Designing a minibinder against a bacterial polymerase nucleotidyl transferase domain-containing protein

Target sequence: MIVKLNIDKNKLDKFCKENNIKKLSFFGSILTDKFTDASDIDILVEFKKDHKPGFLGMAKMERELSEFLNIKIDLKTIEELSQHIRESIVQEAEVKYG

Starting binder sequence: MTAAGLIRNIHKLDAMIRAAPMNDEIVRYMRKVVADIKEVLGGATPGERRSPLGIDFALVLKTVKRHIANYEEEQAAKRNQ

All structures here, and all verdicts on whether a replacement strengthens, weakens or preserves binding, are computed rather than measured.

1. Replacing H with I at position 11 of the binder leaves predicted affinity about the same. In helix 1, H11 rests against target L56, whereas isoleucine only grazes it, which suggests that this contact contributes little. The starting binder remains the parent sequence, the one on which further replacements are made.

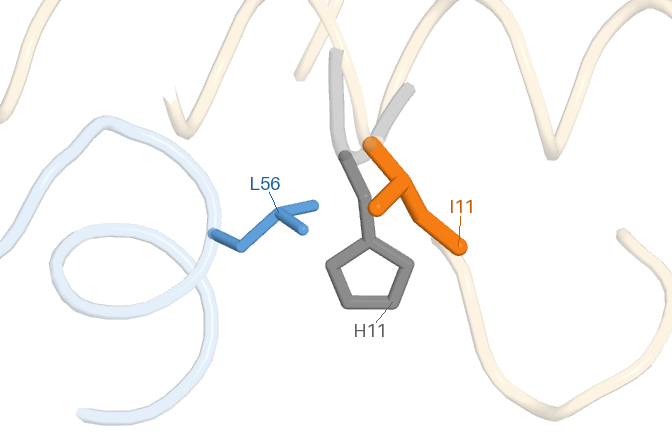
H to I at position 11 beside target L56, with the old side chain in gray, the new one in orange and target residues in blue. Dashes in these pictures mark polar contacts in a single prediction; the text goes by what most predictions agree on, which may be fewer bonds.

2. Two replacements in helix 4, L to M at position 59 and N to L at position 70, give a design that ranks better. M59 keeps the contact with target A59 and also reaches target E62. L70 gives up a hydrogen bond to the backbone of target E80 but lies along target E80, L81 and S82. Broader packing may explain the gain, though neither replacement can be credited alone. Both enter the parent sequence.

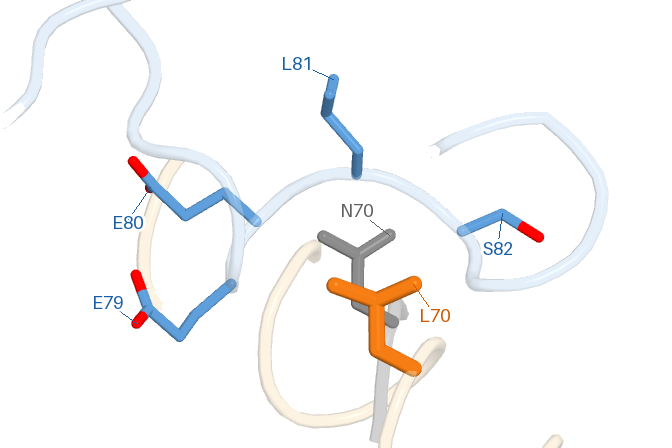
N to L at position 70, with target E79, E80, L81 and S82.

3. Predicted affinity is far higher with R to K at position 18, M back to L at position 59 and L to K at position 61. K18 loses the arginine's contact with target G54, L59 touches target R63 as well as A59 and E62, and position 61 has no stable target contact before or after. Elsewhere, binder V64 and H67 settle against target F55, while binder I10 leaves it and binder D14 releases target L56. These shifts do not clearly explain so large a gain. All three replacements are carried forward.

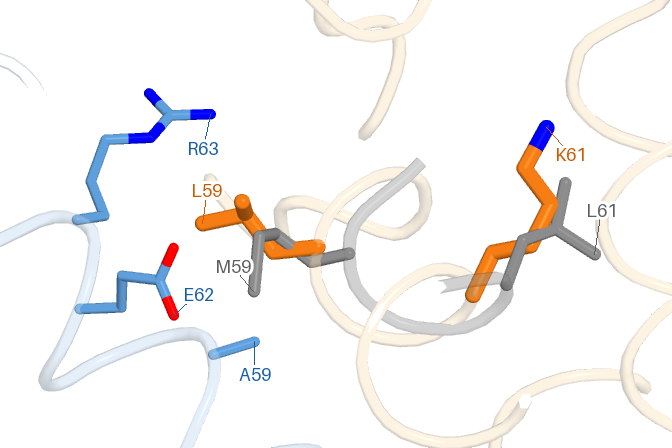
M to L at position 59 and L to K at position 61, with target A59, E62 and R63.

4. H to K at position 67 is predicted to weaken binding greatly. In the parent sequence, H67 of helix 4 sits against target F55 and E80 and hydrogen-bonds to the latter. With lysine, the binder cannot be placed reliably. A flexible, charged chain is apparently a poor substitute for a compact ring that can serve both an aromatic and an acidic neighbor.

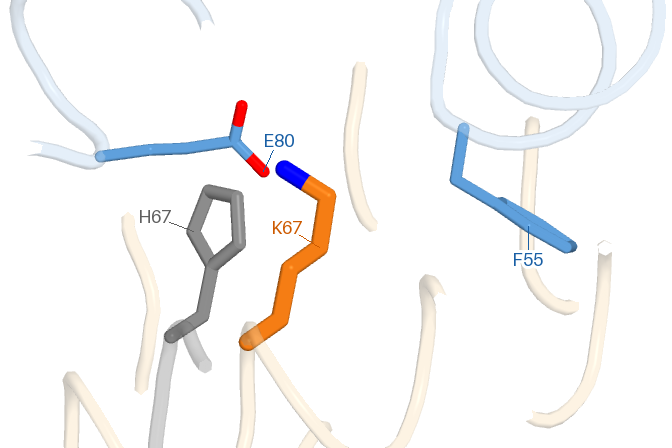
H to K at position 67, with target F55 and E80.

5. The design with R to Y at position 66 ranks far worse. Binder R66, in helix 4, forms salt bridges with target D74 and E80 despite the nearby positive charge of target K76. Tyrosine still touches K76 and hydrogen-bonds to the E80 backbone, but makes neither bridge, and binder K62 also loses its bridge to target E62. The loss of charge pairing is the likely cost.

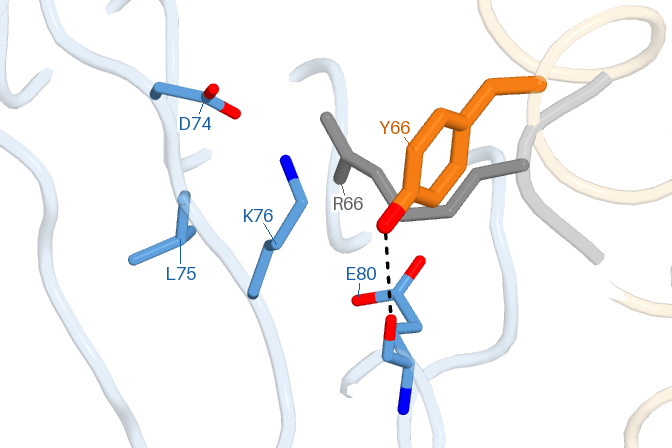
R to Y at position 66, with target D74, L75, K76 and E80.

6. G to D at position 54 is predicted to be harmless but brings no gain. This helix 4 glycine only brushes target R63, and aspartate makes no lasting contact with the target. An opposite charge nearby does not guarantee a salt bridge. The parent sequence keeps its glycine.

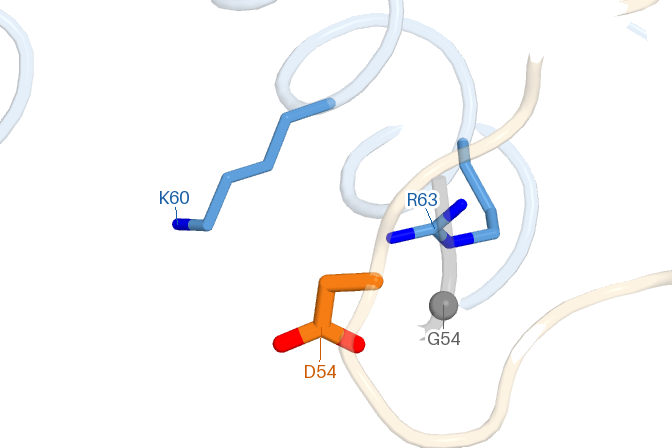
G to D at position 54, with target K60 and R63.

7. Combining L to R at position 59 with E to K at position 73 leaves the ranking about level. R59 preserves the leucine's packing and adds a salt bridge and a backbone hydrogen bond with target E62. Farther along helix 4, K73 loses the glutamate's hydrogen bond to target S82. Gain and loss may cancel, or both may be small. Neither replacement is kept.

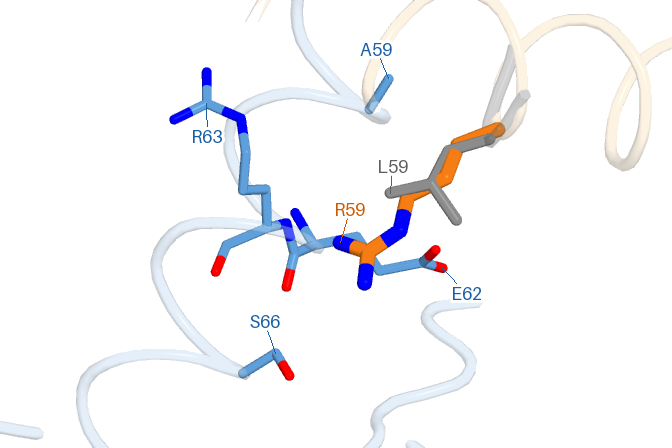
L to R at position 59, with target A59, E62, R63 and S66.

8. With K to R at position 62, predicted affinity is lower. Either side chain bridges from helix 4 to target E62 and D74, although with arginine, binder L59 loses touch with target R63. The bulkier charged group may disturb the local fit, but the contacts offer only a thin explanation.

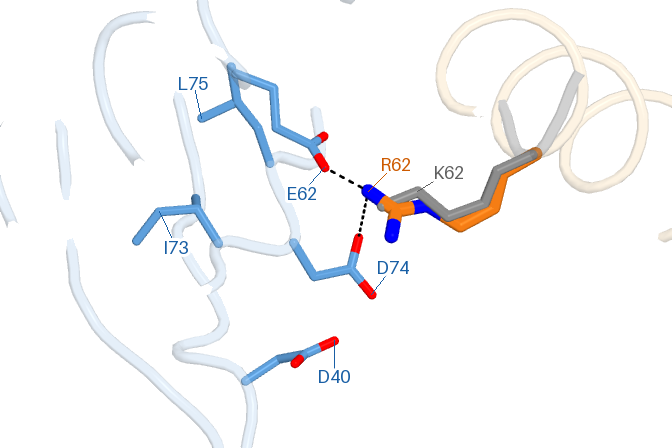
K to R at position 62, with target residues including E62 and D74.

9. R to I at position 49 and F to M at position 57 are together predicted to be very harmful. Binder R49, in helix 3, lies near the like-charged target R63, and binder F57, in helix 4, skims target L56. Neither new side chain holds a target contact. Helix 1 gains contacts with target G54 and L56, while binder H67 slips off target F55. That slip may matter, but the size of the drop is not well explained.

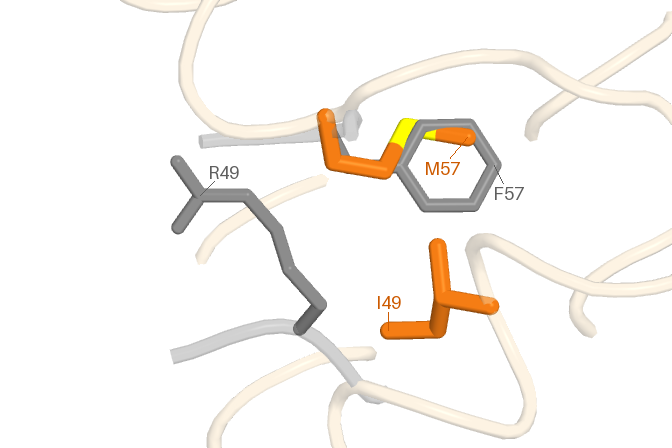
R to I at position 49 and F to M at position 57, with the old binder overlaid on the new pose and no target residue near enough to draw.

10. A design carrying R to L at position 49, T to N at position 63 and H to L at position 67 ranks far below the parent sequence. L49 has no stable target partner. N63 and L67 only graze target F55, where their predecessors packed, and target E80 loses its hydrogen bond from binder H67 and its salt bridge with binder R66. Losing the histidine is a plausible cause, given design 4, but the other replacements may contribute.

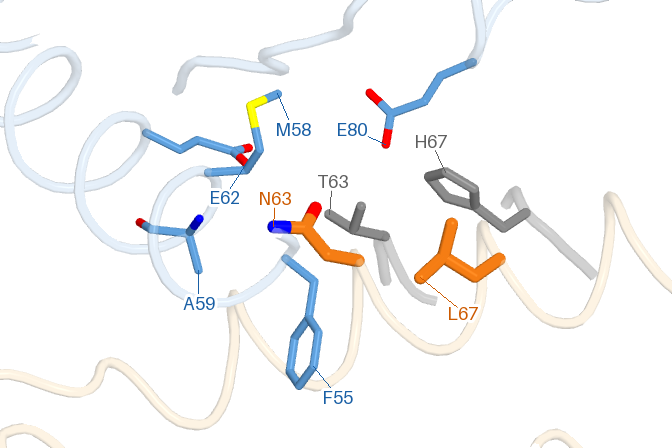
T to N at position 63 and H to L at position 67, with target F55, M58, A59, E62 and E80.

11. Binding is predicted to be much weaker with L to M at position 13, R to W at position 49 and V to W at position 64. In the parent sequence, L13 of helix 1 and V64 of helix 4 both press against target F55. The new design yields no trustworthy model of the complex. Tryptophan may overfill the space around F55, though this is only an inference.

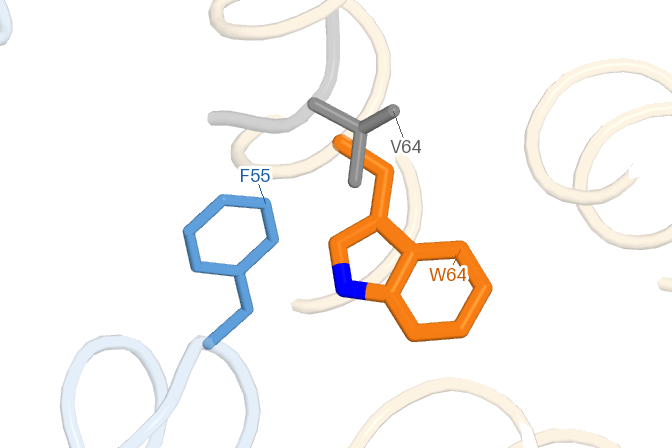
V to W at position 64, beside target F55.

12. R to S at position 49, V to F at position 64 and E to L at position 74 together rank far worse. Binder E74 had only a glancing contact with target Q83, and the new complex is too uncertain for its contacts to be read. Crowding at position 64 would fit both this design and the previous one, but both also remove binder R49, so the causes cannot be separated.

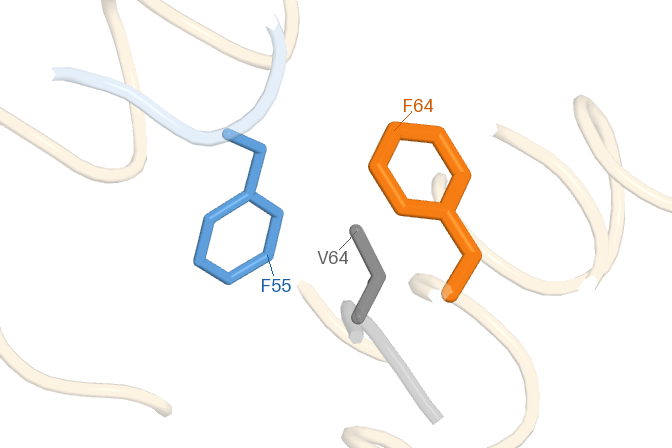
V to F at position 64, beside target F55.

13. Predicted affinity holds about steady with I to L at position 55, L to R at position 59 and T to I at position 63, all in helix 4. Binder position 55 trades target L56 for target R63. R59 pairs with target E62 but approaches the positive target R63, which may offset the benefit. I63, branched like threonine, preserves the packing against target F55. The parent sequence is unchanged.

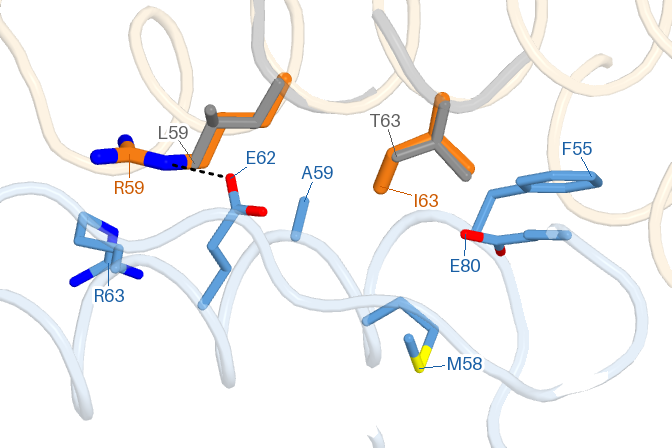
L to R at position 59 and T to I at position 63, with target F55, M58, A59, E62, R63 and E80.

14. T to W at position 63 with H to W at position 67 is predicted to weaken binding sharply. W63 touches target F55, M58, A59, L75 and E80 and hydrogen-bonds to target E62. W67 lies against target G54 and F55 but abandons E80, and binder D14 loses its hydrogen bond to the F55 backbone. The large rings spread over more surface, but this seems not to repay the polar interactions lost.

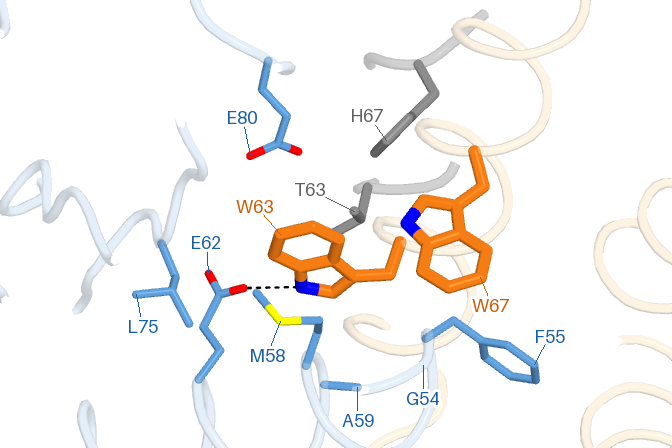
T to W at position 63 and H to W at position 67, with target residues including F55, M58, E62 and E80.

15. The ranking is far worse for H to Y at position 11, H to Y at position 67 and L back to N at position 70. No dependable bound arrangement emerges. Position 11 tolerated isoleucine, and the starting binder already carried N70, so suspicion falls mainly on the loss of binder H67 and its contacts with target F55 and E80.

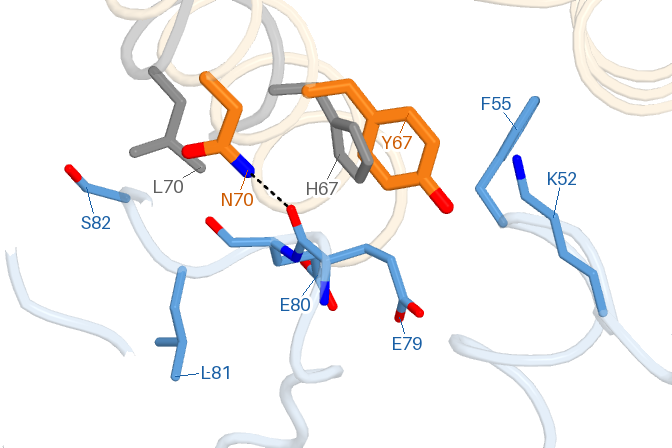
H to Y at position 67 and L to N at position 70, with target residues including F55, E80, L81 and S82.

16. I to V at position 17 makes little difference to predicted binding. The shorter side chain in helix 1 only just reaches target F55, against which isoleucine packed. This part of the enclosure around F55 appears to tolerate a looser fit. The parent sequence retains I17.

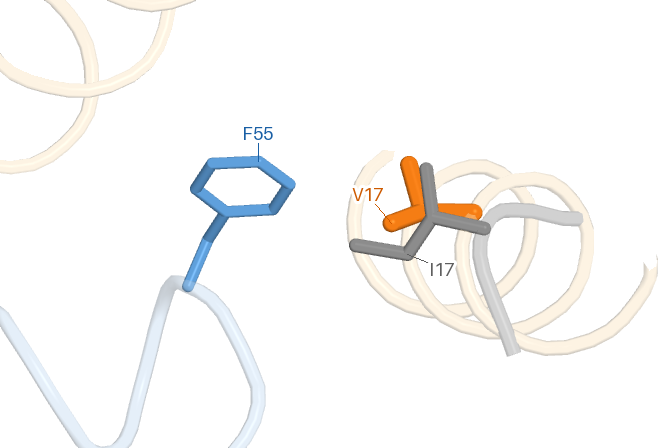
I to V at position 17, beside target F55.

17. T to R at position 63 is predicted to strengthen binding. Threonine touched only target F55. Arginine keeps that contact, extends along target M58 and E80, forms salt bridges with target E62 and E80, and hydrogen-bonds to the backbone of target L75. Binder R66 gives up its own bridge to E80, while binder I7, I55 and D56 gain contacts. Arginine's nonpolar stem and charged tip seem well matched to a site where hydrophobic and acidic surfaces meet. The replacement is kept.

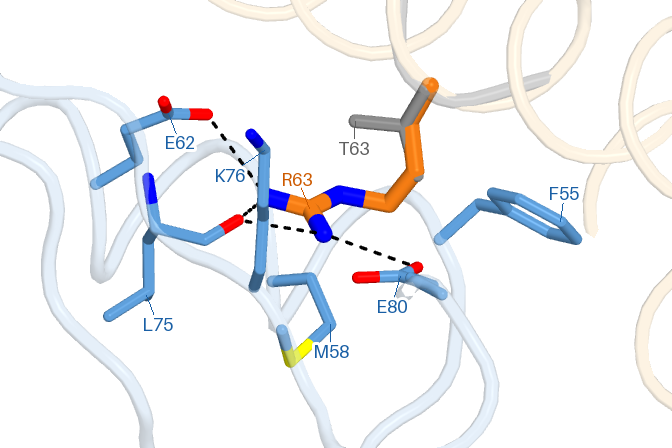
T to R at position 63, with target F55, M58, E62, L75, K76 and E80.

Design 17 is the best overall, ranking far above the start with a confidently predicted interface. It carries R to K at position 18, L to K at position 61, T to R at position 63 and N to L at position 70.

Final binder sequence: MTAAGLIRNIHKLDAMIKAAPMNDEIVRYMRKVVADIKEVLGGATPGERRSPLGIDFALVKKRVKRHIALYEEEQAAKRNQ

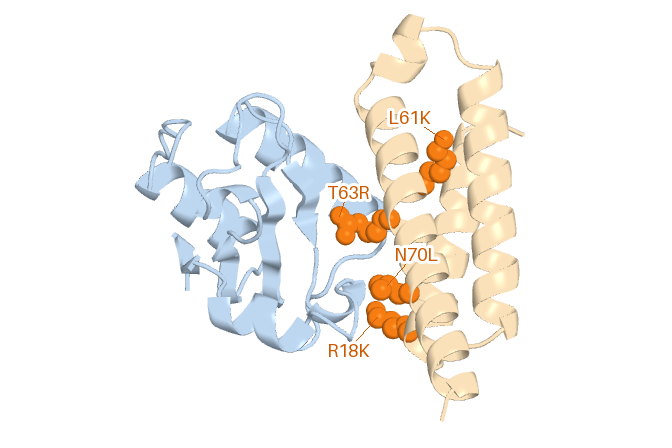
The whole final complex, with the target in pale blue, the binder in pale orange and side chains that differ from the start as orange spheres.

The predictions favor a binder that covers target F55 and L56 with nonpolar side chains, here I7, I10, L13, I17, F57, V60 and V64, while binder D14 hydrogen-bonds to the F55 backbone. They also favor positive charge facing target E62, D74 and E80, supplied by lysine at binder position 62 and arginines at 63 and 66. Histidine is preferred at binder position 67, where it engages both target F55 and E80. Leucine at binder position 70 fits beside target E80 and S82, though its contribution is never isolated.

The predictions argue against replacing binder H67, putting tyrosine in place of R66, or even exchanging K62 for arginine. Large aromatic residues at binder position 64 and the removal of R49 also look unfavorable, although both are tested only alongside other replacements. Binder positions 11, 17 and 54 accept the single replacements tried with little change in predicted affinity.